Substitutions in a minibinder against peptide deformylase

The target is peptide deformylase from an Alphaproteobacteria bacterium.

Target sequence: MTVLPIVISPDPRLKQRSEAVASITPDIIALVENMFDTMYASNGIGLAAVQVGVLTRVIVVDTEWHPRERHEHTIAIRGNPIALINPEIIHSSEDERSHDEGCLSFPGHYSEVIRPDSITVRYQNLQGEECTLEATGLLSTCLQHEIDHMNGIVFVDHISRLKREFIMRKLIKAQKNATTFDS

Starting binder sequence: GDQELLDVLENEIDFDNKEVDVVLNNADFFNSQGGVKYLRQAAKEIKEQGISAEEWVERKKAAQ

Every structure and every binding outcome described here is computed, and none has been measured.

The first candidate carries Leu6Arg + Leu24Trp, and its binding to the target probably deteriorates sharply from that of the starting design, our initial baseline. In that design, binder Leu6 in helix 1 packs against target Glu165, Phe166 and Arg169, while binder Leu24 in helix 2 rests on target Leu162, Lys163 and Phe166. The variant has no reliable predicted pose, so its contacts cannot be read. Arginine would bring a positive charge near target Arg169, and tryptophan needs much more room than leucine, so either could be responsible. Both leucines stay.

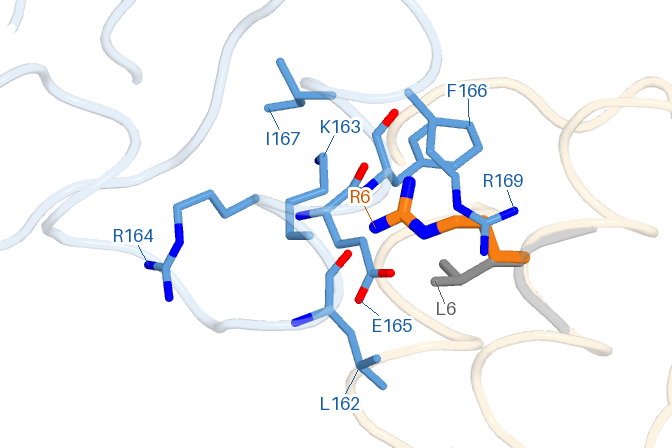
Leu6Arg laid onto the earlier design's pose near target Glu165, Phe166 and Arg169, with the old side chain in gray, the new one in orange and target residues in blue. The close-ups each come from a single predicted structure, whose polar contacts are dashed; the text counts only contacts that most of the models share.

With Glu10Asp + Asn25Asp, the binder is likely tighter than the baseline. Binder Glu10, in helix 1, packed on target Arg169 and formed a salt bridge with it. The shorter Asp10 pairs instead with target Lys170 and Lys173, packs on Lys173 and makes a backbone hydrogen bond to Lys170. In helix 2, binder Asn25 had no lasting contact, whereas Asp25 forms a salt bridge with target Lys163 as binder Asp21 loses its own. Acidic side chains plausibly suit this lysine-rich target helix, though the gain cannot be assigned to either substitution. This candidate becomes the baseline.

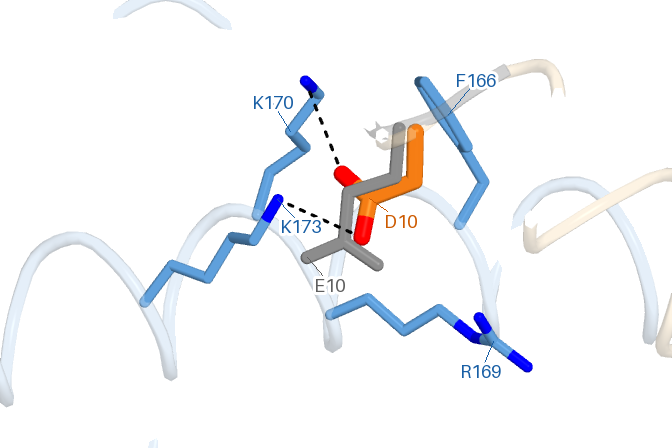
Glu10Asp with target Phe166, Arg169, Lys170 and Lys173.

All told, the next variant, Asp10Leu + Asn17Gln, is predicted to bind the target more strongly. Binder Leu10 gives up the aspartate's salt bridges and packs against target Phe166, Arg169 and Lys170. Arginine and lysine have long hydrocarbon stems beneath their charged tips, so together with an aromatic ring they can offer a good surface for leucine. In helix 2, binder Asn17 only grazed target Gly108 and Tyr110 in the baseline, and the longer Gln17 packs on Tyr110. Better packing at either site may explain the result, and both substitutions are carried forward.

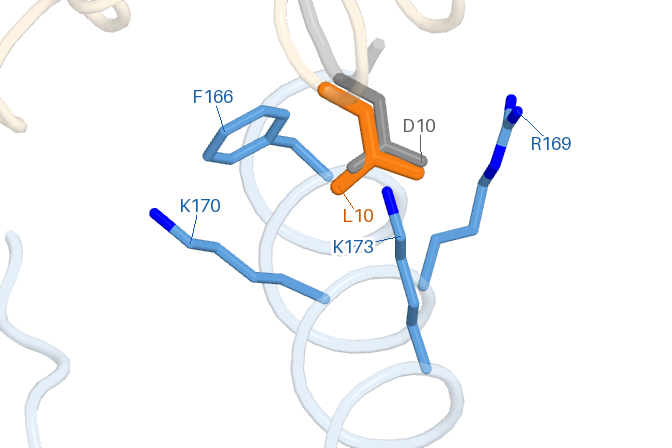
Asp10Leu with target Phe166, Arg169, Lys170 and Lys173.

For the Leu24Phe variant, binding probably weakens. Binder Leu24 now packs on target Leu162 and Lys163, and phenylalanine keeps these contacts while also reaching Phe166. Elsewhere, however, binder Leu6 loses its packing on target Phe166, and binder Gln3 loses its hydrogen bond to target Arg169. The larger ring seems to win its contact at the expense of helix 1, which shows why a substitution has to be judged across the whole interface. Leu24 is retained.

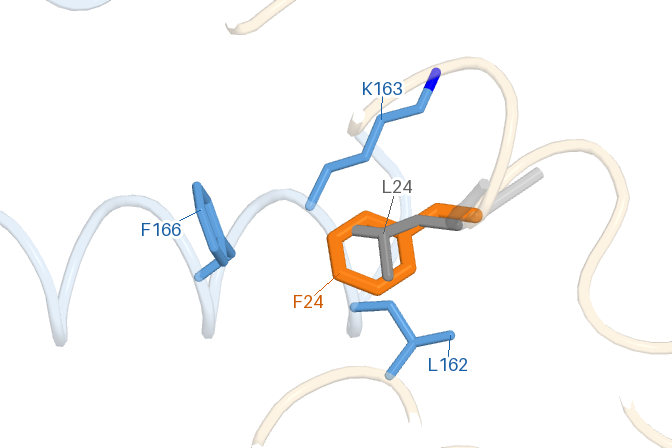
Leu24Phe with target Leu162, Lys163 and Phe166.

The Leu6Ile + Asp25Thr candidate is likely a looser binder than the baseline. Binder Leu6 lies against target Leu162, Glu165 and Phe166. Isoleucine, which branches closer to the backbone, keeps the latter two but trades Leu162 for Arg169, and binder Gln3 loses its hydrogen bond to that arginine. Binder Thr25 still hydrogen bonds to target Lys163, but a neutral hydroxyl cannot form a salt bridge. Altered packing, the missing charge or both could account for the decline, and neither substitution is kept.

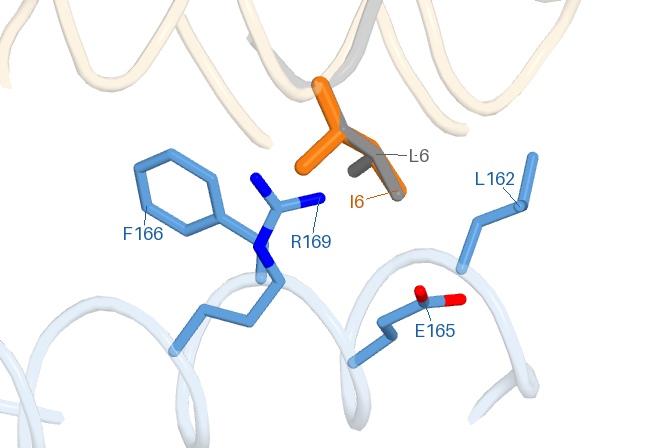
Leu6Ile with target Leu162, Glu165, Phe166 and Arg169.

On balance, the Leu9Phe variant is expected to bind the target far more weakly. Binder position 9, in helix 1, packs on target Phe166 with either side chain, so the contacts do not explain this large drop. The ring may fit poorly between the binder's helices and the target, but that is conjecture. The baseline keeps Leu9.

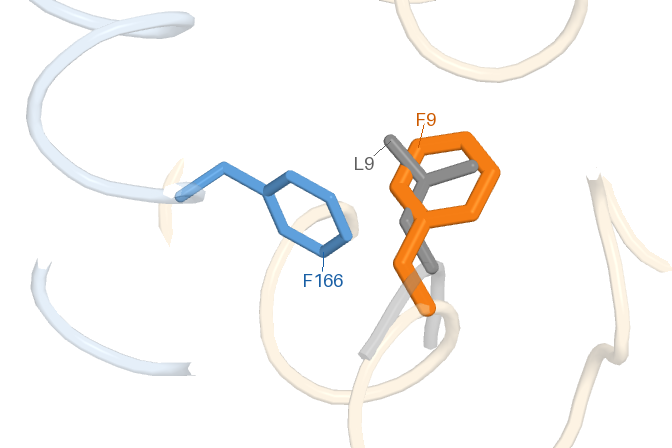
Leu9Phe with target Phe166.

For Leu10Tyr + Asp25Pro, binding probably deteriorates greatly. No dependable pose emerges to compare with the packing of binder Leu10 on target Phe166, Arg169 and Lys170, or with the salt bridge from binder Asp25 to target Lys163. Tyrosine may be too bulky for the leucine's place. Proline removes the charge and, lacking a backbone amide hydrogen, could also distort helix 2. The pair is discarded without our knowing which matters more.

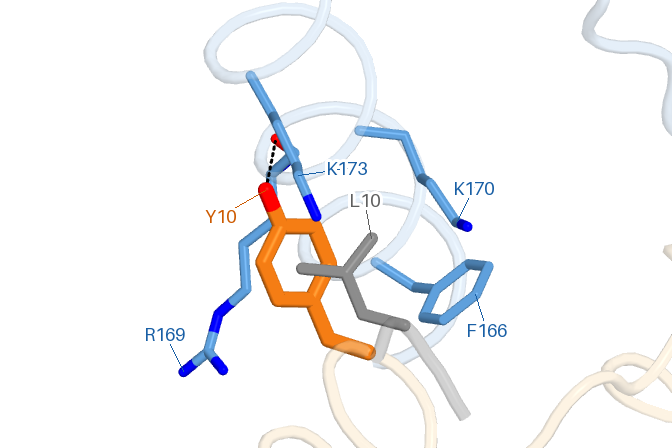
Leu10Tyr with target Phe166, Arg169, Lys170 and Lys173.

Asp2Val + Leu6Ile gives a binder that is likely much looser than the baseline. Binder Asp2, at the start of helix 1, packs on target Leu162 and forms a salt bridge with target Arg161. Valine preserves only the packing. Binder Ile6 again shifts from target Leu162 to Arg169. The drop is larger than when isoleucine accompanied Asp25Thr, which hints that the charge at position 2 matters, although neither substitution is seen alone. The baseline stands.

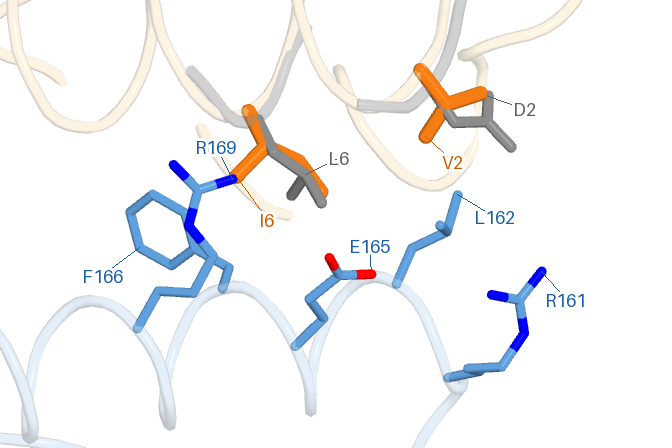
Asp2Val + Leu6Ile with target Arg161, Leu162, Glu165, Phe166 and Arg169.

All told, the Leu6Glu + Asp7Trp variant is predicted to bind far more weakly. Its placement on the target is too uncertain to interpret, so we can reason only from the old contacts. Glutamate at binder position 6 would put a negative charge against hydrophobic target Leu162 and Phe166, close to the like-charged Glu165. Tryptophan at binder position 7 cannot reproduce the salt bridge between Asp7 and target Arg169. Neither is adopted.

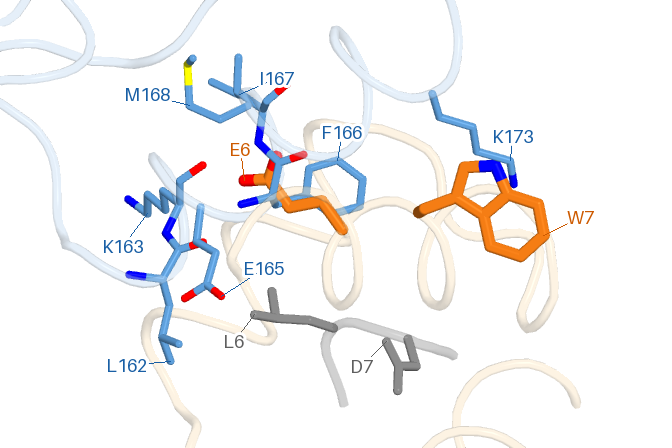
Leu6Glu + Asp7Trp laid onto the earlier design's pose, with target residues including Leu162, Glu165 and Phe166.

For the Asp2Met + Gln3Lys variant, binding probably declines. Like valine, binder Met2 packs on target Leu162 but has no salt bridge to Arg161. Binder Gln3 hydrogen bonded to both target Glu165 and Arg169, whereas Lys3 merely brushes Arg169, whose charge it shares. The start of helix 1 thus loses polar contacts at both positions, a reasonable explanation for the result. Asp2 and Gln3 remain.

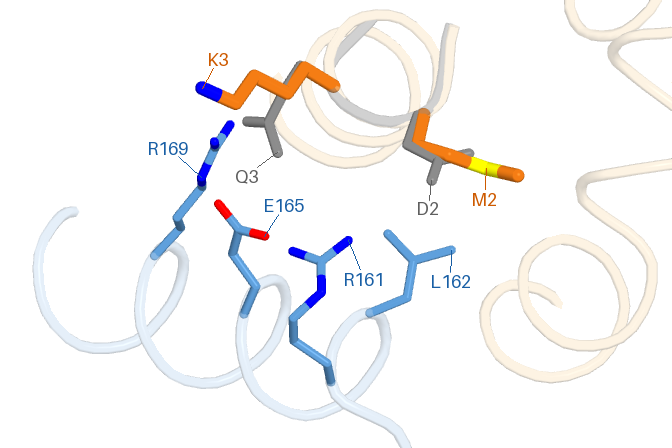
Asp2Met + Gln3Lys with target Arg161, Leu162, Glu165 and Arg169.

The Gln3Tyr + Gln17Val candidate is likely looser than the baseline. Binder Tyr3 packs on target Arg169 but makes neither of the glutamine's hydrogen bonds. Binder Val17 hardly reaches target Tyr110, on which the longer Gln17 packed. Glutamine combines reach with a polar tip, and each replacement appears to give up one of those useful properties. Both glutamines are kept.

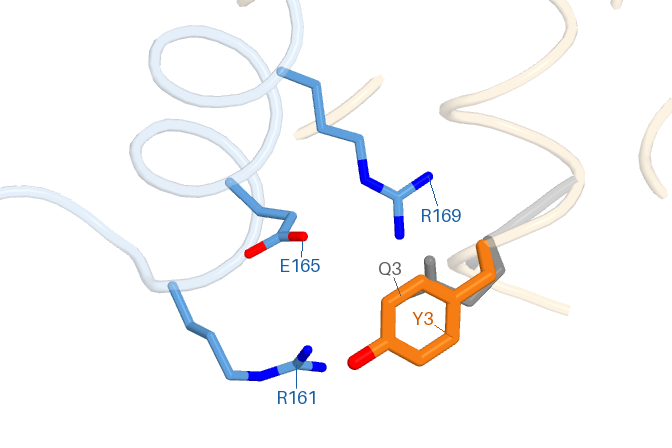
Gln3Tyr with target Arg161, Glu165 and Arg169.

Overall, the Gln3Glu variant is expected to bind the target about as well as the baseline. Binder Glu3 forms a salt bridge with target Arg169 in place of the hydrogen bonds to Glu165 and Arg169. Glutamine's amide can both donate and accept hydrogen bonds, while charged glutamate only accepts them, so the attraction to the arginine may just offset the lost bond to Glu165. With no clear gain, Gln3 stays.

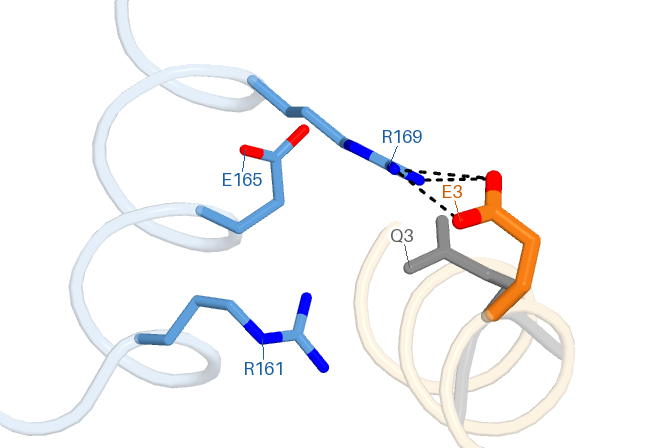
Gln3Glu with target Arg161, Glu165 and Arg169.

For Leu6Phe + Ala27Met, binding probably deteriorates by a wide margin. Binder Phe6 packs on target Glu165, Phe166 and Arg169 but no longer on Leu162. Binder Asp2 also loses its packing on target Leu162, and binder Gln3 loses its hydrogen bonds to target Glu165 and Arg169. Binder position 27, in helix 2, only skims target Leu162 as either alanine or methionine. The pattern suggests that the ring displaces the start of helix 1, though a part for methionine cannot be excluded. The baseline is unchanged.

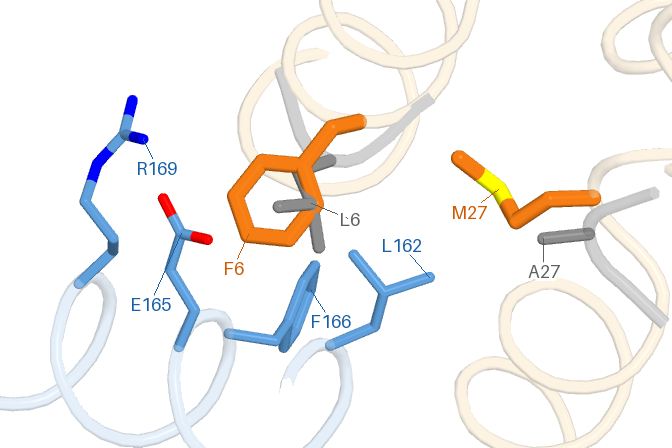
Leu6Phe + Ala27Met with target Leu162, Glu165, Phe166 and Arg169.

With Leu6Tyr + Asp21Leu, the binder is likely far looser than the baseline, and no trustworthy pose is obtained. Tyrosine puts another large ring where binder Leu6 fitted against target Leu162, Glu165 and Phe166. Binder Asp21, in helix 2, packed on target Lys163, and what leucine does there is unknown. Since every candidate that replaces Leu6 has fared worse, suspicion falls on the tyrosine, but that is only an inference. Neither substitution is kept.

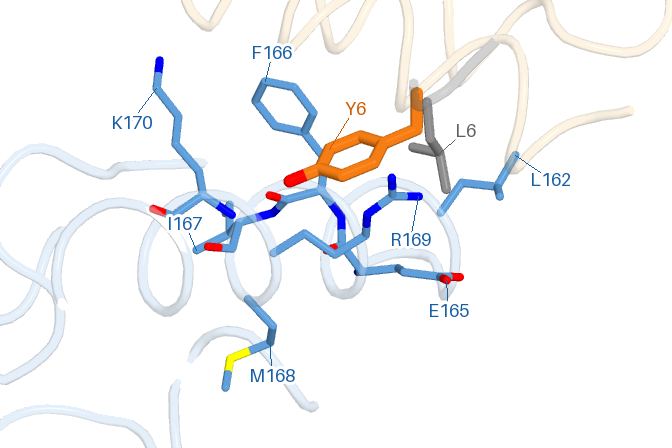
Leu6Tyr laid onto the earlier design's pose, with target residues including Leu162, Glu165, Phe166 and Arg169.

All told, the Asp21Phe variant is predicted to bind the target more strongly. Binder Asp21 has had no salt bridge to target Lys163 since Asp25 arrived, and simply packs against it. Phe21 keeps that packing and extends it to target Ile167. Binder Gln17 also gains a hydrogen bond to target His109, while binder Leu9 loses contact with target Phe166. The ring probably helps by covering hydrophobic surface that aspartate left unused, and this candidate becomes the baseline.

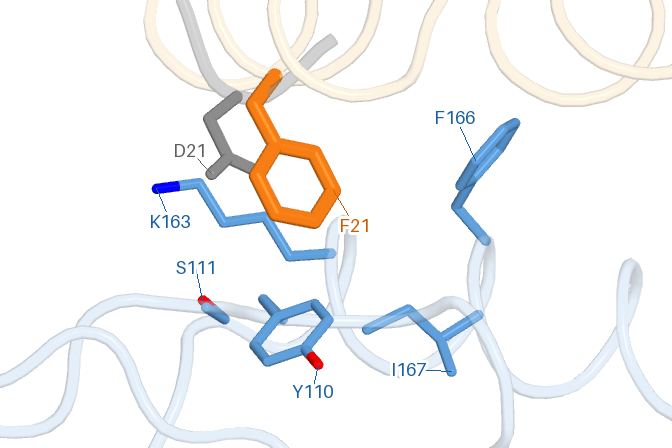
Asp21Phe with target Tyr110, Ser111, Lys163, Phe166 and Ile167.

That design is the best of the series. It differs from the start by Glu10Leu + Asn17Gln + Asp21Phe + Asn25Asp and is predicted to bind far better, with a confidently modelled interface.

Final binder sequence: GDQELLDVLLNEIDFDQKEVFVVLDNADFFNSQGGVKYLRQAAKEIKEQGISAEEWVERKKAAQ

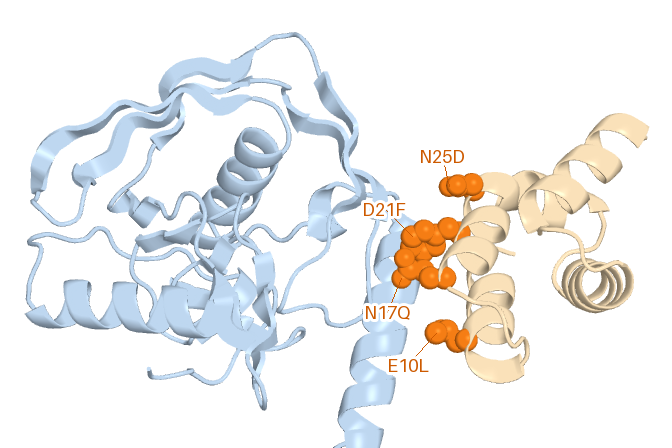
The whole final complex, with the target in pale blue, the binder in pale orange and the side chains that differ from the start as orange spheres.

For this target, the predictions favor a close hydrophobic fit along the helix running from Arg161 to Lys173. Binder Leu6, Leu10 and Val20 pack on target Phe166, binder Leu6 and Leu24 on target Leu162, and binder Phe21 on target Lys163 and Ile167. Around this core they favor acidic residues at binder positions 2, 7 and 25, facing target Arg161, Arg169 and Lys163 respectively. Binder position 3 accepts glutamine or glutamate. At position 17, glutamine reaches the neighboring target loop and hydrogen bonds to His109 and the backbone of Tyr110.

The predictions argue against indiscriminate bulk: phenylalanine helps at binder position 21 but hurts at 9 and 24. They also discourage replacing Leu6, removing the acidic partners of the target's basic residues at positions 2, 7 and 25, placing lysine or tyrosine at 3, shortening Gln17, and introducing tyrosine at 10 or proline at 25. These latter cautions are less certain, because each comes from candidates with paired substitutions.